Side-chain preferences of an antibody Fv against a Bifidobacterium HicA toxin

The surface this Fv covers is mostly helical, with a hydrophobic patch alongside exposed lysines and glutamates. It belongs to a type II toxin-antitoxin system HicA family toxin from an unclassified Bifidobacterium. All structures, and all calls on whether a mutation helps, hurts or leaves binding alone, come from computation rather than measurement.

Target: MVQRKLLIKQIRKEAKTKGVKFYHRRQGGNHEIYYLNNRMIPIPRHKEIAKHQAEMIMKEVASALERKDTQ

Starting design: VH: QVQLQESGPGLVKPSQTLSLTCSFSGFSFRNALIAIGWIRQPSGKGLEWLAYIDAEDKKNYNPSLKSRLTISKDTSKNQVSLKITSVTAADTAVYFCARSYLDRPLYWGQGTLVTVSS VL: DIQMTQSTSSLSASVGDRVTITCRASQRIGNDLAWYQQKPGKAVKLLIEYASYLRSGVPSRFSGSGSGTDYTLTISSLQQEDFATYFCQQFYSTVWTFGQGTKLEIK

Backbone model:
């Protein structure tokens, strides 16, 4: 399991390094919706996130950051 | 290119403290999902995890050895160090350092042999 | 602690054989299982992660399967370079535990 706080902190660090805004937009359901430059990043509300799910989230973050560094 | 290299004393006398250093390159040790840890292997035997340290300075030790182990890092030198106190012949092994992602060691050093002998 | 057991310590096989190596966890590990290859004089190589996901650059003759507590590594057609020691590792917990290893030898 990976702490949700740690995962969010890491995403903020990577966004800051790339000069990309990472912001939260609350929606109903079991996920909090974050954005990296128009790309939606849903993150579960659980305190702890399964490692495979955390890795998939970080892959989506990496993809989002590579597509947006020139805009 | 991610690289890790172990250095150690080669030979240590019983009851002394074994000091090991892992020098790393090719990545920034700032990712909180990454750790650097130590694994050892006695001749002809399996792998035994010893300890790891992450970028947030969180440390984790093998519970069966915890009282003898100290892990630390020096980020300015790109080094992680391990000390093992009160060594015996049972501590004779090849010692590896490795970089993990989400608790799986991805990149391993070549290992350094440490022999505990009088 | 989660114990990982590889019941076979040594296995003899010939080039071209299909080989299966097993690994058992002392509790369910949610497919947080990795397979490694160790050869003398070479760095340990990660082959498979999350029980079945093949690392980039690893030959497709390697595959992994299993769930819960029981996991397997399969080599579909053994090659000369595949003679090595194979070990599993659980990464479900924050403690790294490895199987004892299975040495694959030339028959």
């Amino acid at each position: 399991m990976v702490q949700r706080k740690l995962l969010i902190k890491q995403i903020r660090k990577e966004a800051k390094t790339k000069g990309v805004k990472f912001y939260h937009r609350r929606q109903g359901g079991n996920h909090e919706i974050y954005y990296l430059n128009n790309r939606m990043i849903p993150i579960p509300r659980h305190k702890e996130i399964a490692k495979h799910q955390a890795e998939m989230i970080m892959k989506e973050v990496a993809s989002a950051l590579e597509r947006k560094d020139t805009q | 290119q991610v690289q890790l290299q172990e250095s150690g004393p080669g030979l240590v006398k019983p009851s002394q403290t074994l000091s090991l250093t892992c020098s790393f390159s090719g990545f920034s040790f700032r990712n909180a999902l990454i750790a650097i840890g130590w694994i050892r292997q006695p001749s002809g035997k399996g792998l035994e995890w010893l300890a790891y340290i992450d970028a947030e300075d969180k440390k984790n030790y093998n519970p069966s050895l915890k009282s003898r182990l100290t892990i630390s890092k020096d980020t300015s030198k790109n080094q992680v160090s391990l000390k093992i106190t009160s060594v015996t012949a049972a501590d004779t092994a090849v010692y590896f350092c490795a970089r993990s992602y989400l608790d799986r060691p991805l990149y391993w050093g070549q290992g350094t042999l440490v022999t505990v002998s009088s | 602690d989660i114990q990982m057991t590889q019941s076979t310590s040594s296995l003899s096989a010939s080039v071209g054989d299909r080989v299966t190596i097993t690994c058992r966890a002392s509790q369910r590990i949610g497919n947080d299982l990795a397979w490694y290859q160790q050869k003398p004089g070479k760095a340990v190589k990660l082959l498979i992660e999350y029980a079945s996901y093949l690392r980039s650059g690893v030959p497709s003759r390697f595959s992994g399967s299993g769930s819960g507590t029981d996991y397997t590594l399969t080599i579909s057609s053994l090659q000369q370079e595949d003679f090595a020691t194979y070990f599993c590792q659980q990464f479900y917990s924050t403690v790294w535990t490895f199987g004892q290893g299975t040495k694959l030898e030339i028959k």

HC and LC mark the binder's heavy and light chains, each numbered sequentially rather than by an antibody scheme. Residues without a chain label are the target's.

At the start, CDR-H1 lies against L6, Q10, K13 and M58, and HC E56 forms salt bridges with K9 and K13. CDR-H3 and the light chain gather around K51, H52 and E55. Each mutant is made from, and compared with, the best design so far, called the working design.

1. LC F91Q puts a polar amide in place of a CDR-L3 phenylalanine whose backbone hydrogen-bonds to K51. Predicted affinity is far lower, and no reliable bound structure emerges. Glutamine has the same backbone groups, so the ring probably matters for holding the loop in position.

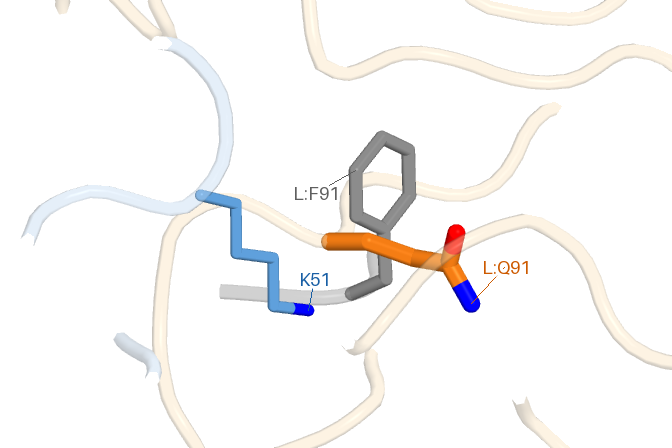
LC F91Q beside target K51, with the old side chain in gray, the new one in orange and the target's residues in blue. Throughout, dashed lines are the polar contacts of just the one model drawn; the text counts only contacts that most of the models share.

2. LC F91I tries a branched hydrophobic residue at the same backbone contact with K51. Predicted affinity is about the same, and the working design keeps phenylalanine. The hydrogen bond survives, although HC L102 loses touch with K51 and LC Y50 no longer bonds to that lysine's backbone. Taken with glutamine, this suggests the position needs hydrophobic bulk more than aromaticity.

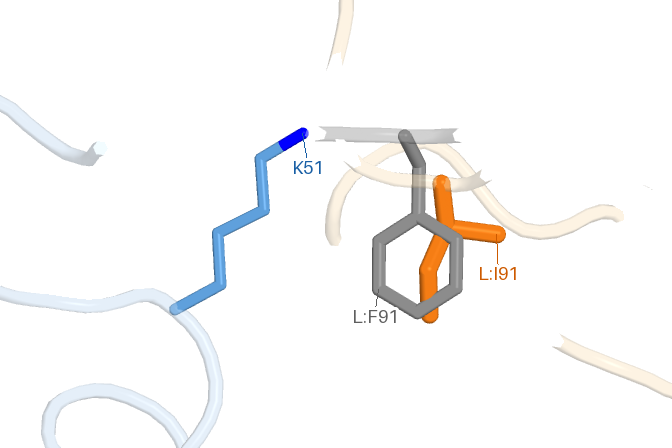
LC F91I beside target K51.

3. HC L33I reshapes a CDR-H1 leucine resting on L6 and M58. With it, LC Y50Q replaces a CDR-L2 tyrosine that lies against K51, H52 and E55 and hydrogen-bonds to E55 and the K51 backbone. The pair underperforms badly in silico and cannot be placed with confidence. Losing the tyrosine's broad contact is a plausible cause, but neither mutation is tested alone.

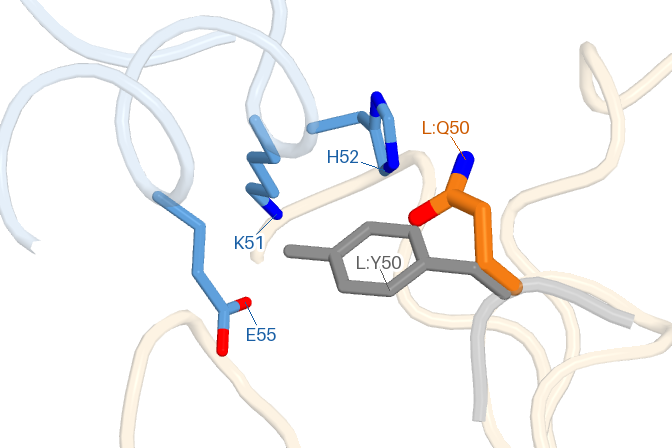
LC Y50Q overlaid on the working design's pose, with target K51, H52 and E55.

4. HC Y101R and LC Y50W replace the tyrosines lying against E55 with a cation and a larger ring. This is a far poorer predicted binder, without a dependable pose. Arginine might seem a natural partner for glutamate, but the double change removes a flat CDR-H3 surface and the LC Y50 hydroxyl, and either could matter.

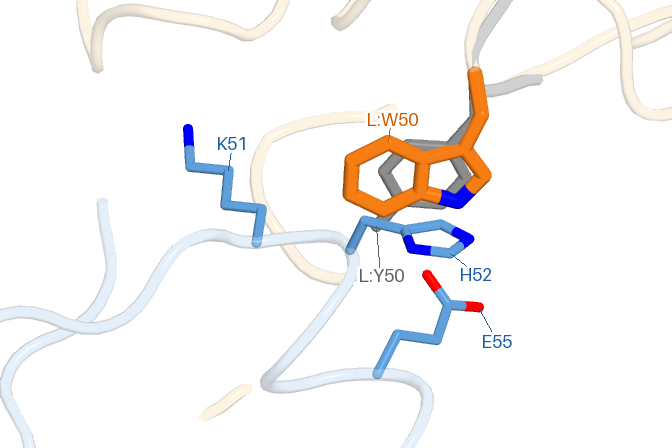
LC Y50W overlaid on the working design's pose, with target K51, H52 and E55.

5. HC D103F exchanges the CDR-H3 aspartate that touches K51 and forms a salt bridge with it for an aromatic ring. Predicted affinity is much lower, and the binding geometry becomes uncertain. The likely cost is leaving the lysine without its countercharge.

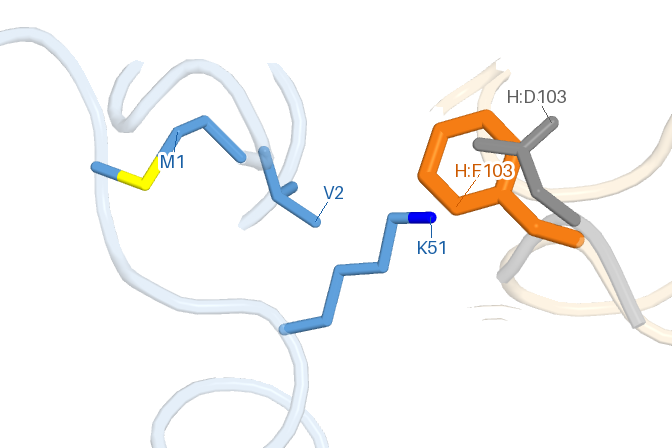
HC D103F with target M1, V2 and K51.

6. LC D32L makes a CDR-L1 aspartate that only grazes K51 hydrophobic. The mutant underperforms in silico and gives no trustworthy pose. Charges attract without close packing, so the aspartate may contribute more than its marginal contact suggests.

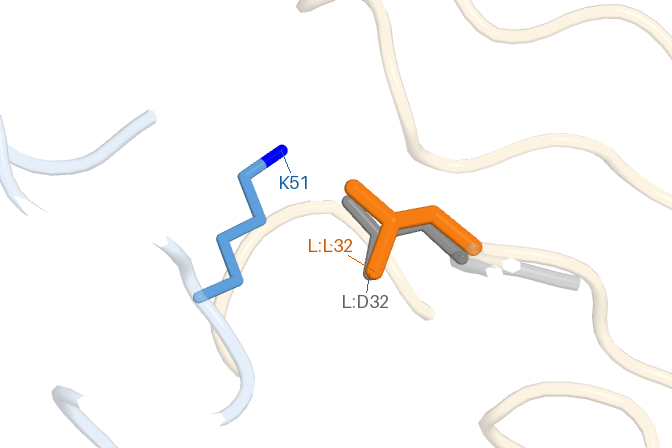
LC D32L near target K51, superimposed on the working design's pose.

7. HC N31D adds a negative charge at the fringe of Q10 and E14, while HC L33W enlarges the leucine on L6 and M58. The result is a much poorer predicted binder whose placement is unresolved. Repulsion from E14 and crowding by tryptophan are both possible, and this mutant cannot separate them.

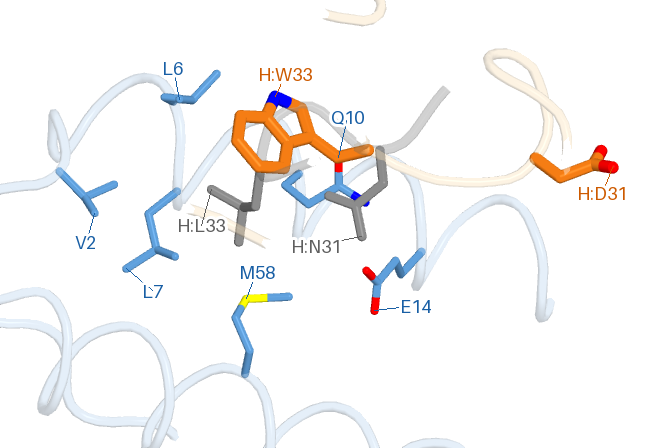
HC N31D and HC L33W on the working design's pose, with target V2, L6, L7, Q10, E14 and M58.

8. HC L102R puts a charge where leucine rests against K51 and E55, and LC Y92W enlarges a residue whose backbone bonds to K51. Predicted affinity is far lower. There is no reliable complex to inspect, though arginine might repel K51, or tryptophan might distort CDR-L3.

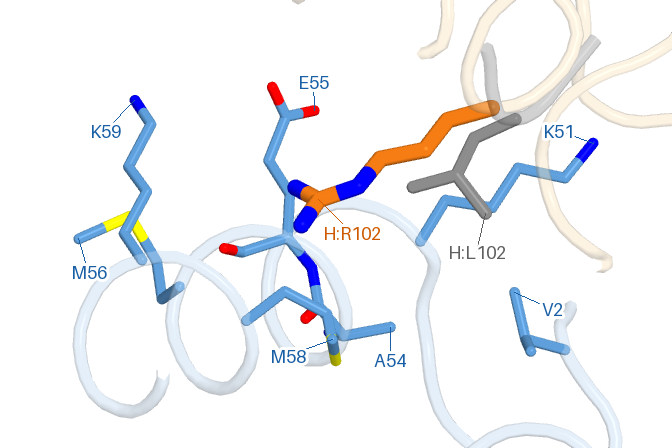
HC L102R on the working design's pose, among target residues including K51, E55 and M58.

9. HC D103T replaces the salt-bridge partner of K51 with a small, neutral, polar residue. It underperforms heavily in silico, leaving no convincing pose. Since small threonine and bulky phenylalanine fare alike, lost charge is a better explanation than size.

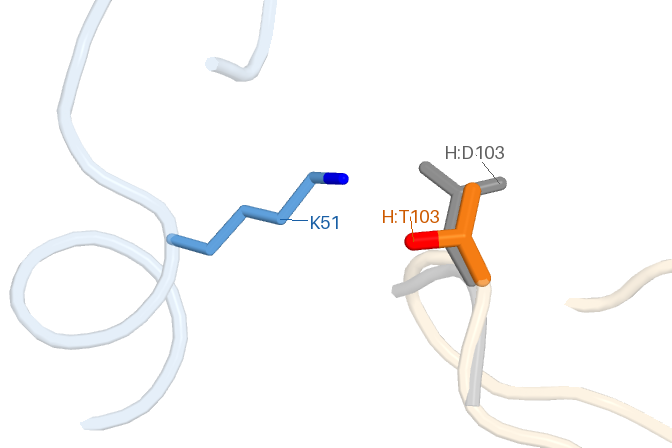
HC D103T near target K51, superimposed on the working design's pose.

10. HC Y101L swaps the CDR-H3 tyrosine against E55 for an aliphatic side chain. This makes a far poorer predicted binder, with no well-defined bound arrangement. Hydrophobicity alone seems insufficient here, and the ring's shape or its hydroxyl may be needed.

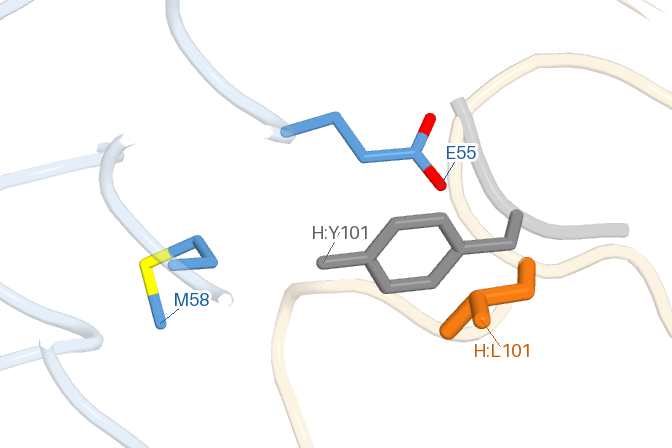
HC Y101L on the working design's pose, with target E55 and M58.

11. HC N31L changes only the asparagine that brushes Q10 and E14. Predicted affinity is much lower, and the pose is uncertain. Such light contacts do not explain so large an effect, although asparagine could be supporting the shape of CDR-H1.

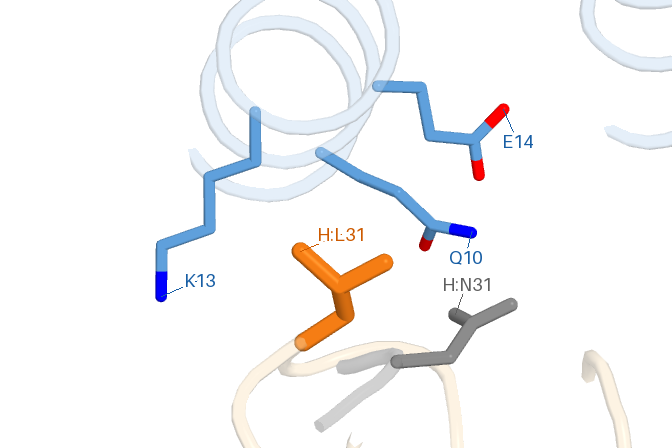
HC N31L with target Q10, K13 and E14.

12. HC D103T and HC R104D alter neighbors that form salt bridges with K51 and E55, respectively. Together they underperform by a wide margin in silico, and no credible pose results. An aspartate facing E55 should be repelled, but HC D103T is already very costly alone, so the reversal's share is unknown.

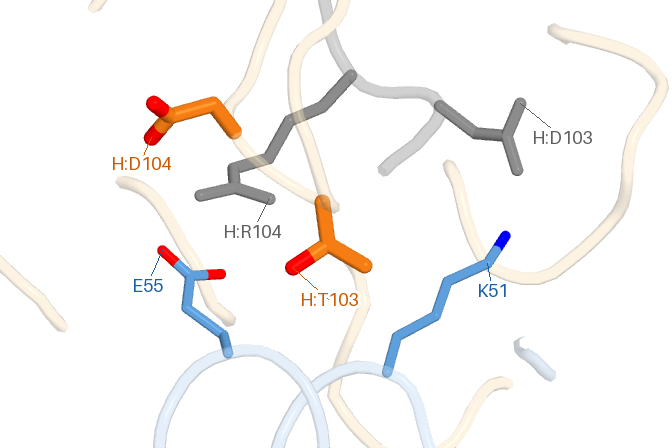
HC D103T and HC R104D on the working design's pose, with target K51 and E55.

13. HC L33F puts an aromatic ring in place of the leucine on L6 and M58. Predicted affinity is higher, and this becomes the working design. Phenylalanine keeps those contacts and also reaches V2, L7 and Q10. Fuller coverage of the hydrophobic patch apparently outweighs the loss of a backbone hydrogen bond from LC S93 to K51.

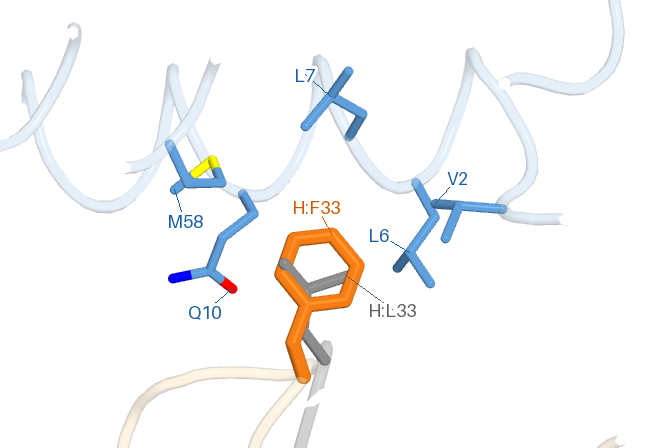
HC L33F with target V2, L6, L7, Q10 and M58.

14. HC A32I enlarges an alanine that touches L6 and bonds to Q10 through its backbone. The mutant outperforms the working design in silico and is carried forward. Isoleucine preserves both interactions and now also nestles against Q10, probably filling space that a methyl group leaves open.

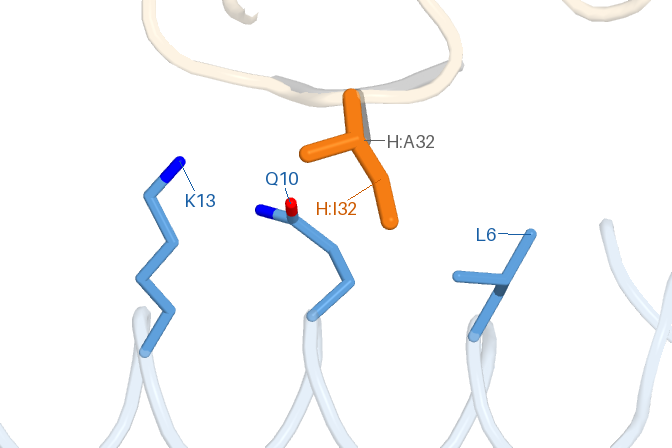
HC A32I with target L6, Q10 and K13.

15. LC D32A trims the CDR-L1 aspartate, which in the current working design sits against K51. It is a poorer predicted binder, so aspartate stays. Alanine makes no consistent target contact, and HC L102 also slips off K51. As with leucine here, removing negative charge near the lysine is the likely cost.

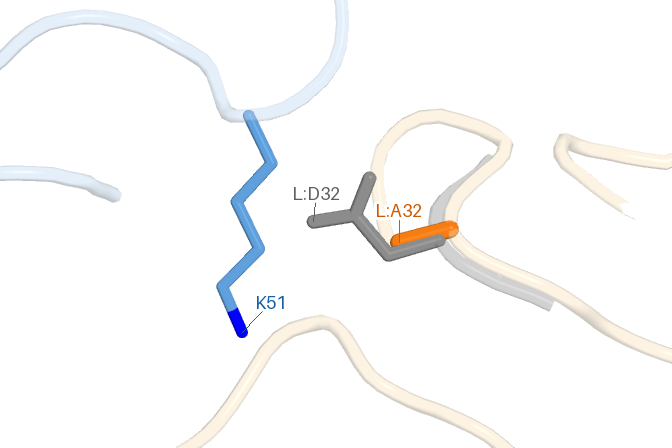
LC D32A beside target K51.

16. HC R30Q neutralizes a CDR-H1 arginine whose backbone hydrogen-bonds to K13. Predicted affinity is far lower, and the complex cannot be modelled confidently. A backbone contact does not account for this, so the side chain may act through loop conformation or longer-range electrostatics.

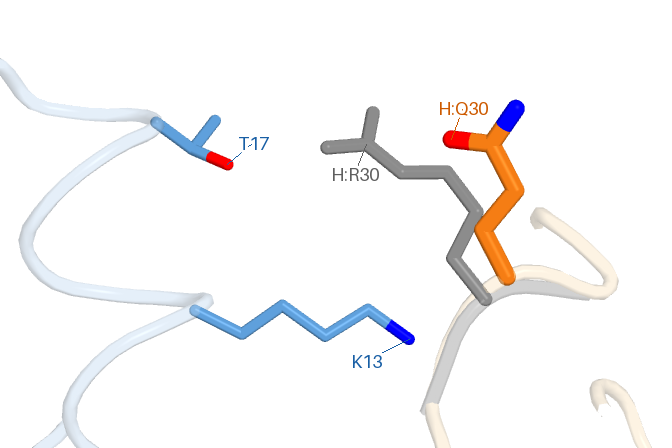
HC R30Q on the working design's pose, with target K13 and T17.

17. HC F33L returns the ring covering V2, L6, L7, Q10 and M58 to leucine, while HC R104K changes the cation paired with E55. The combination is a better predicted binder and becomes the working design. Leucine holds L6, Q10 and M58, lysine keeps the salt bridge, and HC I32 gains contact with K9. Meanwhile, K51 loses its packing with HC L102 and LC D32 and its bond to the LC Y92 backbone. These contacts do not readily explain the gain. Lysine may suit E55 better, or leucine may fit better once HC I32 is beside it, but neither mutation is isolated.

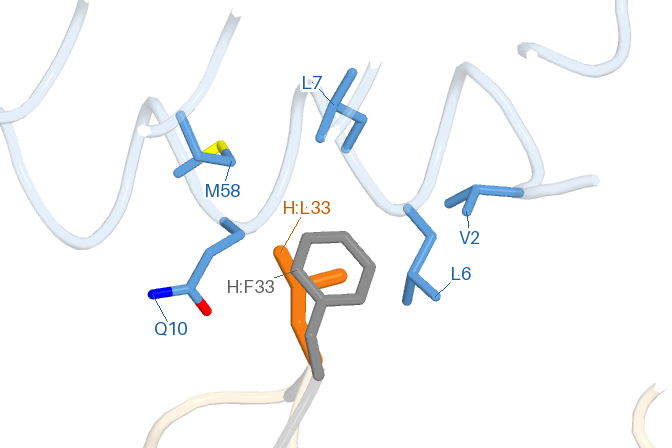
HC F33L with target V2, L6, L7, Q10 and M58.

The best design overall is mutant 17. It differs from the start by HC A32I and HC R104K, and its predicted affinity is far higher, with a confidently modelled interface.

Final design: VH: QVQLQESGPGLVKPSQTLSLTCSFSGFSFRNILIAIGWIRQPSGKGLEWLAYIDAEDKKNYNPSLKSRLTISKDTSKNQVSLKITSVTAADTAVYFCARSYLDKPLYWGQGTLVTVSS VL: DIQMTQSTSSLSASVGDRVTITCRASQRIGNDLAWYQQKPGKAVKLLIEYASYLRSGVPSRFSGSGSGTDYTLTISSLQQEDFATYFCQQFYSTVWTFGQGTKLEIK

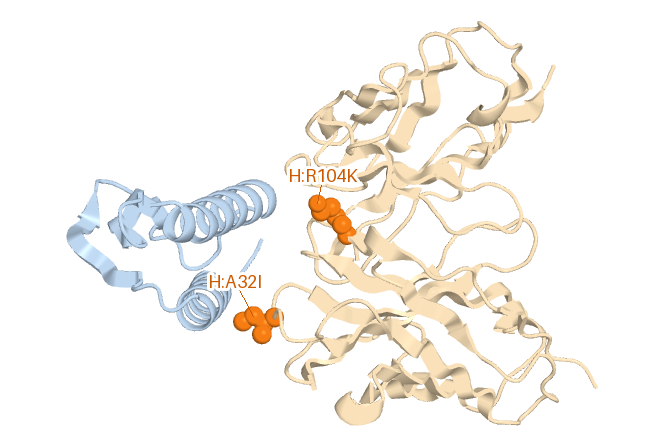
The whole final complex, with the target pale blue, the binder pale orange and the side chains from HC A32I and HC R104K as orange spheres.

Against this target, the predictions favor hydrophobic packing around L6, Q10 and M58. That means isoleucine over alanine at HC 32, and leucine or phenylalanine at HC 33, with the choice possibly depending on the other mutations present. They also favor matched charges: aspartate at HC 103 for K51, another nearby at LC 32, and a cation at HC 104 for E55. HC Y101, HC L102 and LC Y50 supply the packing around E55, while LC Y53 touches H52 and HC E56 pairs with K9. LC 91 bonds to K51 through its backbone but appears to need a hydrophobic side chain.

The predictions argue against neutralizing the aspartates near K51, making LC 91 polar or trading HC Y101 for leucine. HC R30 and HC N31 are also best retained, since a light or backbone-only contact does not make a side chain free to change. LC Y50 and HC L102 look worth keeping too, though the evidence against replacing them comes only from double mutants.